A methionine on one helix of the target, a thioredoxin-like protein from Eubacteriaceae, lay where the CDR1 and CDR2 loops of a nanobody came together. All structures and outcomes described here were computed rather than measured, and real binding may differ.

Target sequence: MKLEICVGSKCTMFGADHIIQSVEDLQETVLKDMEIAEGFELEVSLVKCNNRCKDEGDVYPKVFIDGEVINNAHSQMVMARILEAARKE

Starting nanobody, numbered sequentially and not by an antibody scheme: QVQLVETGGGLVQPGGSLRLSCTASGFTFEFDFPTWYRQAPGKQRELVAVIIDNDAFINYTDSVRGRFTISRDNTKNMVYLQMNSLKPEDTAVYYCNVSKSKSWGQGTQVTVSS

This is the structural model for those sequences.
Amino acid sequence: MKLEICVGSKCTMFGADHIIQSVEDLQETVLKDMEIAEGFELEVSLVKCNNRCKDEGDVYPKVFIDGEVINNAHSQMVMARILEAARKE
Amino acid sequence: QVQLVETGGGLVQPGGSLRLSCTASGFTFEFDFPTWYRQAPGKQRELVAVIIDNDAFINYTDSVRGRFTISRDNTKNMVYLQMNSLKPEDTAVYYCNVSKSKSWGQGTQVTVSS
């Protein structure tokens, strides 16, 4: 699973830092302690502003999960997507 | 800075039930991903259950799946752990936690014995 968090100025203004912190907390606690699906990996990267925020209007912050854009993202939805992908079934 | 208080532990016979509660005291409480952990004497603390939201994501460690139910009530600022069909192996101090909090409460003792 590839997670890209936009840290452009508008995305930071509207709470990207909260998402970054929540994902870091998740990696250090629950993801370390829970039973993980075989082959699950999480790659997290921060994306600098490159005009993608302007192309899709004023819906901040943005994250990208395996290339899919998520507008108006918040920490709970990002964490749920990570844990759903990580959960051993 | 989150202050957590666990309640509802006690002594119960095998097959019995207990409901644990977790609340924040003294301030507004945020539950990013509430968890329950437990620690038996001489063992490492282990994850028991995690919830993002009642309608989003819930998961359990295999040894309690189907017997324990985590839930949250945001109007009361509460997180619960309903424990059914208790076994002696469930004997431990139970702790709740949230996010990356490095502060643990005192926990609540659960003892399952004849």

That methionine, target Met79, formed a nonpolar patch with Leu26, Val30, Ala80 and Leu83. The binder covered it with Asp32 and Phe33 of CDR1 and Val50, Ile52 and Phe57 of CDR2, while framework Tyr37 and Leu47 met target Asp33. Each design was made from, and compared with, the best one so far, termed the baseline.

For alanine 56 to glycine in CDR2, the prediction was tighter binding. The alanine had only grazed target Glu84, and the glycine made no lasting contact. Greater backbone freedom may have helped the loop settle, although the contacts did not show this. Gly56 was carried forward.

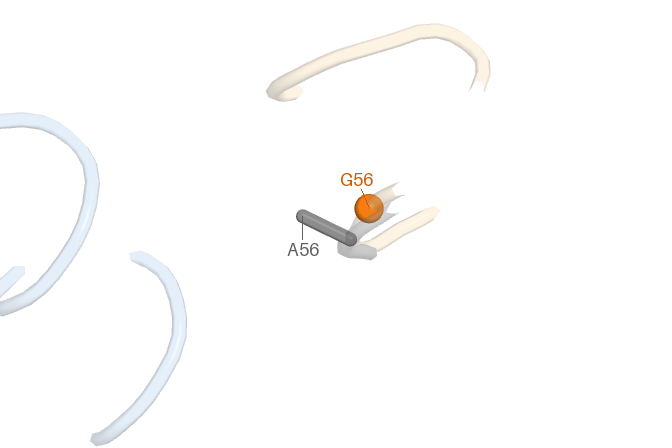
Alanine 56 to glycine, with the old side chain gray and the new orange; target residues, blue in other close-ups, were too distant to draw. The close-ups each come from a single predicted structure, whose polar contacts are dashed; the text follows the consensus of the predictions, so the two can differ.

Given lysine 100 to serine in CDR3, the binder was expected to bind about as well as before. Both residues merely brushed target Asp25, suggesting that the positive charge contributed little in this baseline. Lys100 was retained.

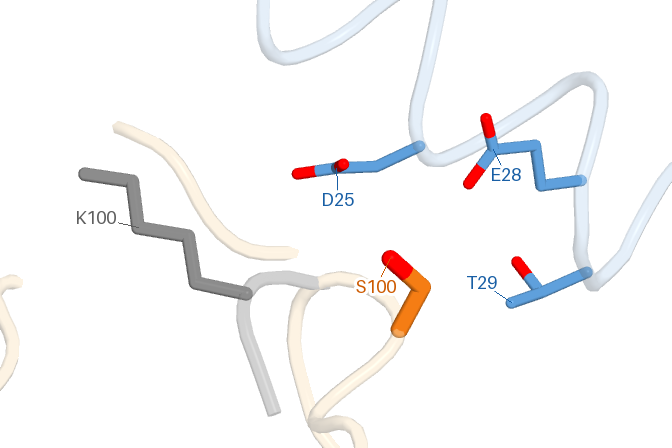
Lysine 100 to serine near target Asp25, Glu28 and Thr29, with the old binder laid onto the new pose.

With phenylalanine 31 to lysine in CDR1, the predicted hold on the target loosened greatly. Neither side chain made a stable target contact, so the effect was probably indirect. Binder Glu30 gained a backbone hydrogen bond to target Gln76, but binder Asp32 lost its hydrogen bond to target Ser22, and binder Leu47 left target Met34.

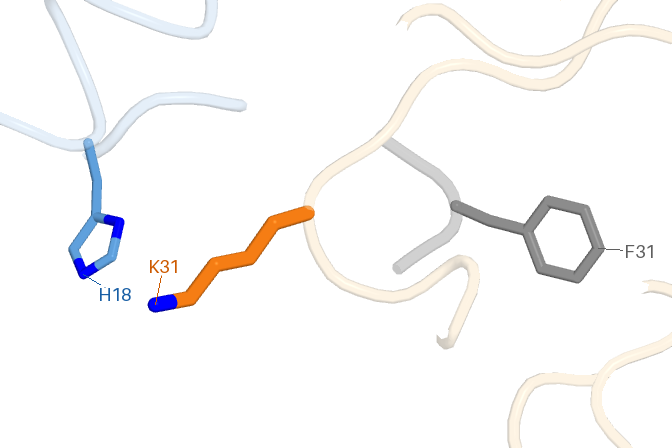
Phenylalanine 31 to lysine near target His18, with the old binder laid onto the new pose.

With proline 34 to methionine in CDR1, the binder appeared in the model to bind more tightly. Neither residue engaged the target steadily, but binder Asp32 gained packing and a backbone hydrogen bond with target Gln76, and framework Asp62 gained a backbone hydrogen bond to target Glu35. Removing the rigid proline may have let CDR1 seat better. This design became the baseline.

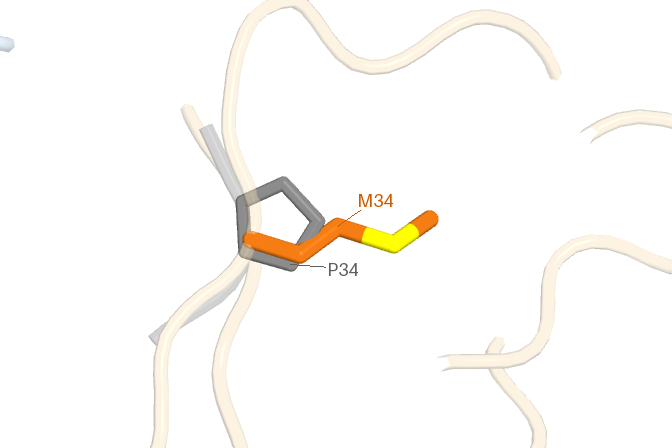
Proline 34 to methionine, with no target residue close enough to draw.

Introduced into this baseline, serine 99 to leucine in CDR3 produced a large loss in predicted binding. The leucine pressed against target Asp25, which the serine had scarcely reached, and binder Phe33 lost its contact there. Binder Lys100 traded hydrogen bonds to target His18 and Asp25 for a salt bridge with Asp25. Nonpolar bulk beside this carboxylate probably displaced better interactions.

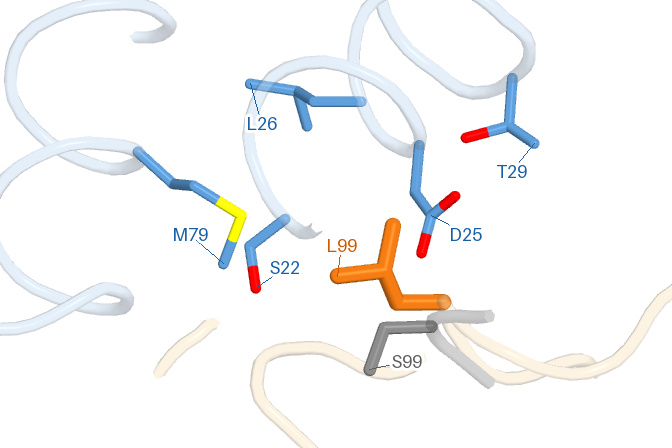
Serine 99 to leucine among target Ser22, Asp25, Leu26, Thr29 and Met79.

With aspartate 32 to tryptophan in CDR1, the modelled grip was far worse. The aspartate had hydrogen-bonded to target Ser22 and Ser75, made a backbone hydrogen bond with Gln76, and rested against Gln76 and Met79. The tryptophan lay instead against target His18, Gln21 and Ser22, apparently too large for that polar niche. Binder Lys102 also lost its salt bridge with target Glu28.

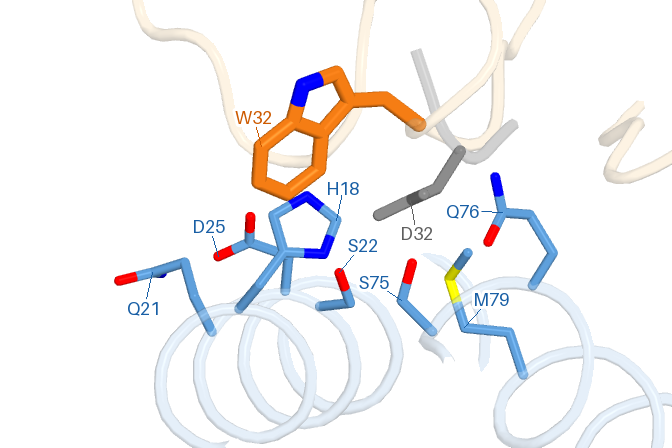
Aspartate 32 to tryptophan among target His18, Gln21, Ser22, Ser75, Gln76 and Met79.

For aspartate 32 to lysine, the prediction was much looser binding. The lysine kept none of the aspartate's contacts and found no stable replacement, while binder Lys100 lost its hydrogen bonds to target His18 and Asp25. A long cationic side chain, unable to accept hydrogen bonds from the serines, presumably suited the niche poorly.

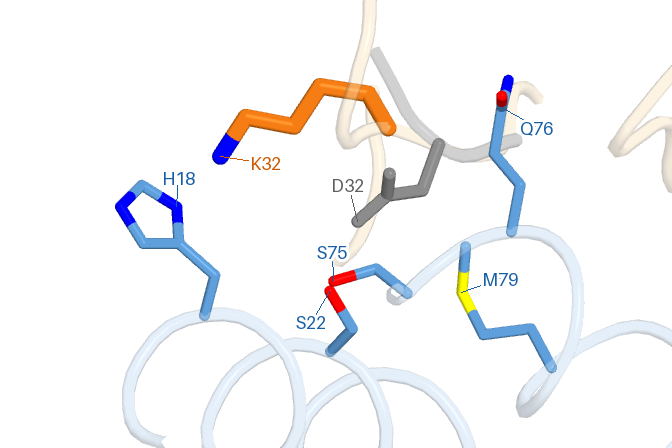
Aspartate 32 to lysine among target His18, Ser22, Ser75, Gln76 and Met79.

Given phenylalanine 33 to tyrosine in CDR1, the binder was expected to bind much as the baseline did. The ring still lay against target Asp25, Leu26, Val30 and Met79, and the tyrosine added hydrogen bonds to Asp25 and Thr29. These may only have repaid the cost of removing water from the hydroxyl. Phe33 was retained.

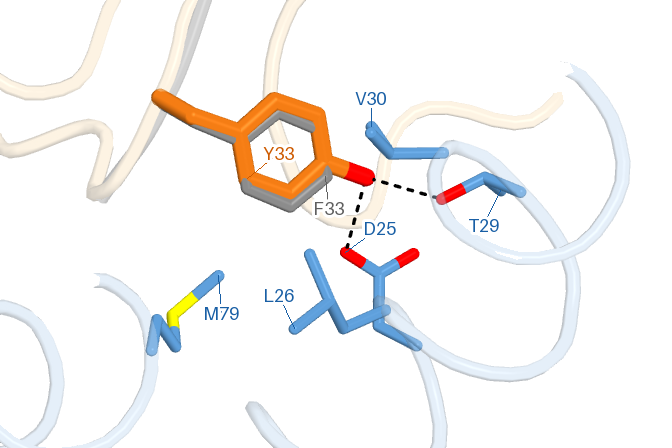
Phenylalanine 33 to tyrosine among target Asp25, Leu26, Thr29, Val30 and Met79.

With serine 99 to alanine, the computed hold was essentially unchanged. Like the serine, the alanine only skimmed target Asp25. Together with the leucine result, this suggested that small size mattered more here than the hydroxyl. Ser99 stayed.

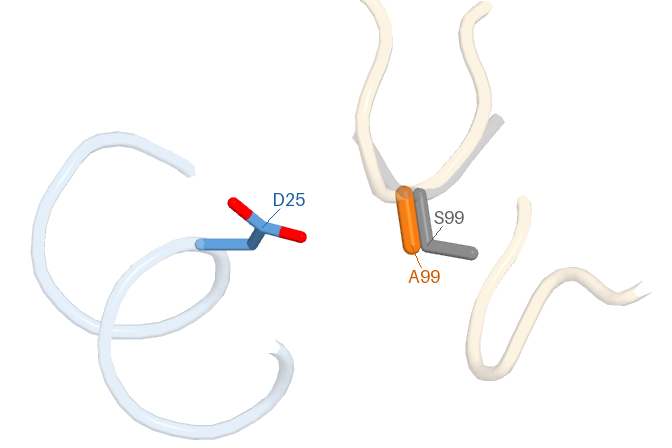
Serine 99 to alanine beside target Asp25.

With phenylalanine 33 to glycine, the binder appeared in the model to bind far less tightly. The variant could not be placed reliably on the target, so its contacts were unknown. Deleting the ring that had spanned target Leu26, Val30 and Met79 probably removed a central anchor.

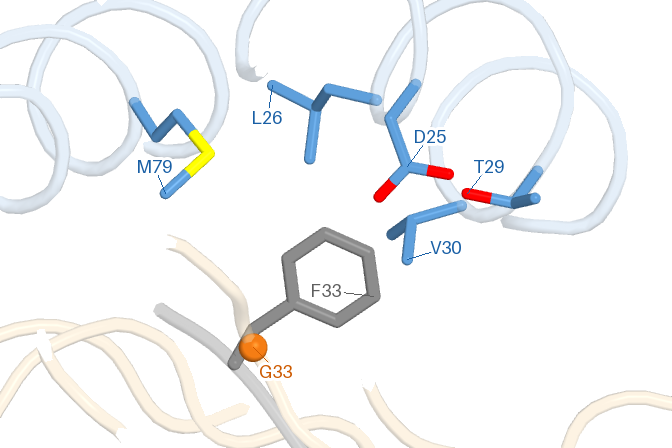
Phenylalanine 33 to glycine, laid onto the earlier pose, near target Asp25, Leu26, Thr29, Val30 and Met79.

Introduced into the baseline, phenylalanine 31 to isoleucine produced no net change in predicted binding. Each side chain made only glancing contact with target Gln76. Since lysine had fared badly in an earlier baseline, nonpolar character here may have supported the loop itself. Phe31 was kept.

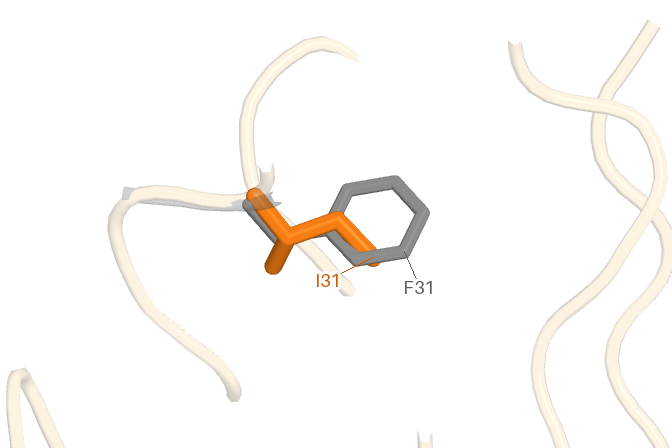
Phenylalanine 31 to isoleucine, with no target residue close enough to draw.

With isoleucine 58 to leucine in CDR2, the modelled grip was worse. Both isomers hardly reached target Arg87. Elsewhere, binder Asp32 gained a hydrogen bond to target His18, but binder Lys100 lost packing against target Asp25, and the salt bridge from binder Lys102 to target Glu28 disappeared. The local contacts did not explain these distant changes.

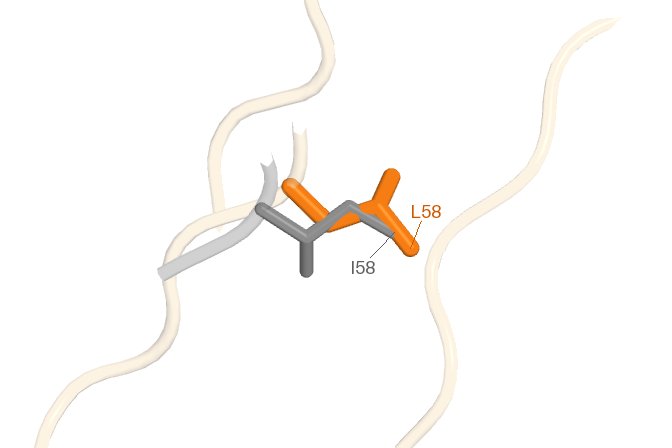
Isoleucine 58 to leucine, with no target residue close enough to draw.

For threonine 35 to alanine in CDR1, the prediction was looser binding. The threonine had lightly touched target Val30, whereas the alanine made no steady contact. So marginal a contact seemed insufficient to explain the loss, and the branched threonine may also have stabilized the local backbone.

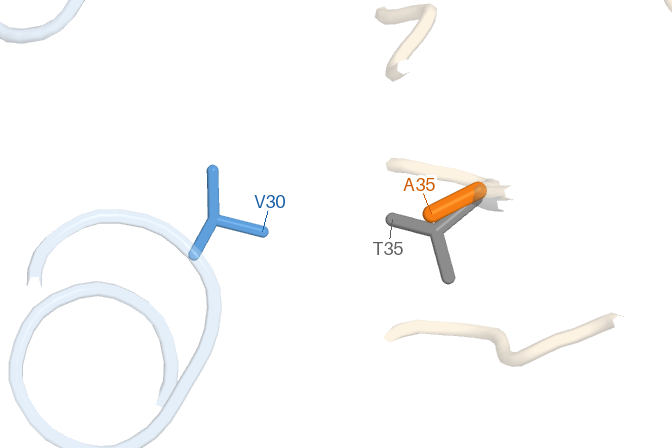
Threonine 35 to alanine beside target Val30.

Given phenylalanine 33 to isoleucine, the binder was expected to bind worse. The isoleucine kept contact with target Met79 but no longer reached Asp25, Leu26 or Val30, and neighbouring binder Asp32 lost its hydrogen bonds to target Ser22, Ser75 and Gln76. Hydrophobicity alone apparently could not replace the reach of an aromatic ring.

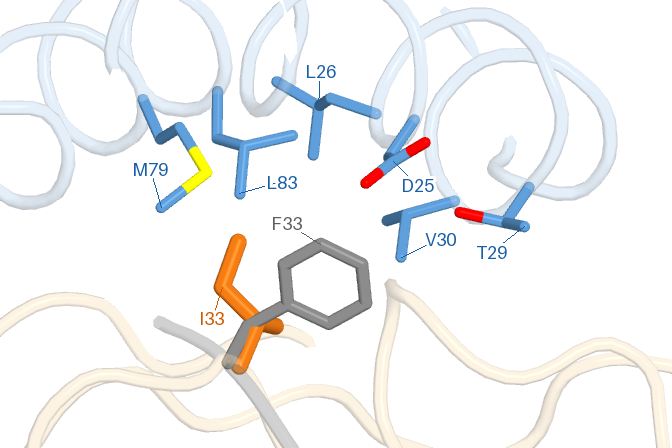
Phenylalanine 33 to isoleucine among target Asp25, Leu26, Thr29, Val30, Met79 and Leu83.

With isoleucine 52 to phenylalanine in CDR2, the predicted hold loosened sharply. The ring still met target Met79, Ala80 and Leu83 but lost the isoleucine's contact with Gln76. Packing was also lost between binder Asp32 and target Gln76, and between binder Lys100 and target Asp25. The larger side chain may have propped the binder away from the helix.

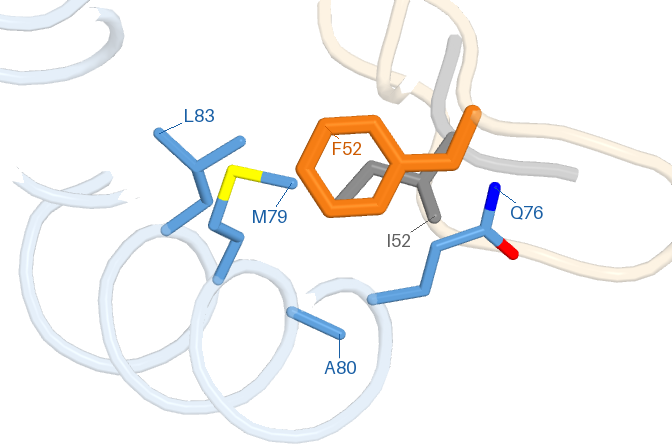
Isoleucine 52 to phenylalanine among target Gln76, Met79, Ala80 and Leu83.

With aspartate 32 to threonine, the binder appeared in the model to bind less tightly. The threonine remained against target Gln76 and Met79 but lacked the hydrogen bonds to Ser22, Ser75 and Gln76. The retained packing may explain why the loss was milder than with tryptophan or lysine.

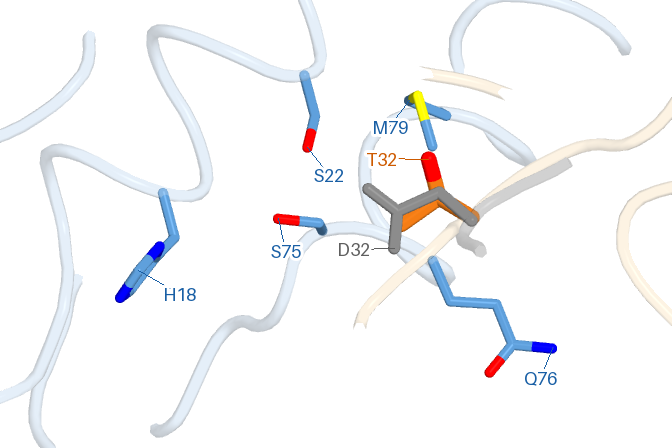
Aspartate 32 to threonine among target His18, Ser22, Ser75, Gln76 and Met79.

Introduced into the baseline, phenylalanine 57 to leucine in CDR2 produced a large loss in predicted binding. The leucine covered target Ala80, Leu83 and Glu84 but, unlike the ring, fell short of Arg87. Binder Ile52 also parted from target Ala80, and binder Asp32 from target Gln76, suggesting that the ring had helped seat both loops.

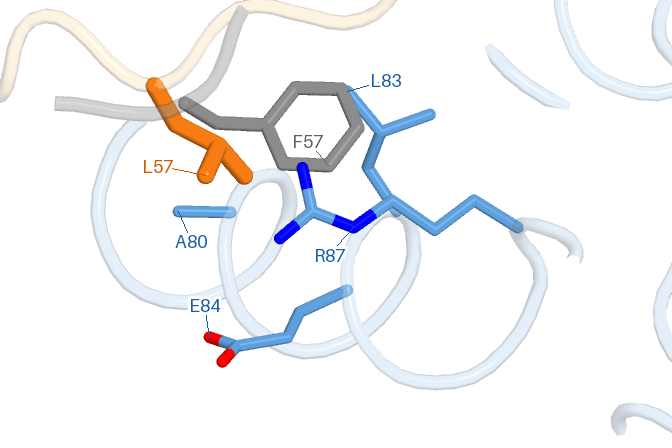
Phenylalanine 57 to leucine among target Ala80, Leu83, Glu84 and Arg87.

The best design combined alanine 56 to glycine with proline 34 to methionine. It was predicted to bind far better than the starting nanobody, and its interface was modelled with confidence.

Final sequence: QVQLVETGGGLVQPGGSLRLSCTASGFTFEFDFMTWYRQAPGKQRELVAVIIDNDGFINYTDSVRGRFTISRDNTKNMVYLQMNSLKPEDTAVYYCNVSKSKSWGQGTQVTVSS

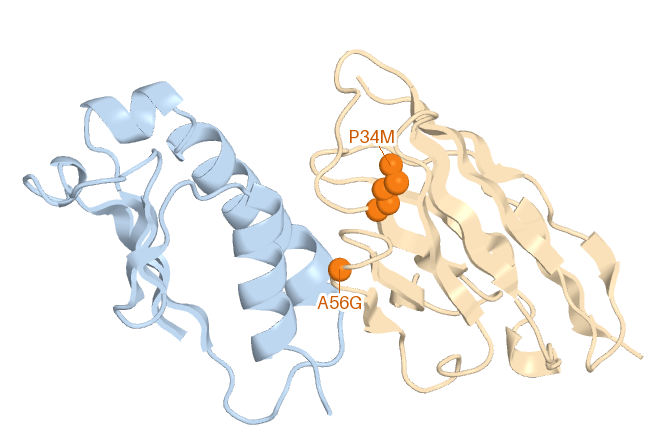
The final complex, with the target pale blue, the binder pale orange and the side chains that differ from the start as orange spheres.

Overall, the predictions favored a binder that covered the patch around target Met79 with closely fitted side chains: phenylalanine or tyrosine at position 33, isoleucine over a bulky ring at 52, and phenylalanine at 57 to reach target Arg87. At the polar edge they favored aspartate at 32, bonded to target Ser22, Ser75 and Gln76. Binder Tyr37, Leu47, Val50, Asn59, Thr61, Asp62 and Lys102 completed the interface but were never varied, and Lys100 was tested only before its fuller contacts formed.

Away from direct contact, the predictions favored binder Gly56 and Met34, probably for their effects on loop shape, along with Thr35, Ile58, a nonpolar residue at 31 and a small one at 99. They disfavored lysine at 31 or 32, added bulk at 32, 52 or 99, and loss of the aromatic ring at 33 or 57.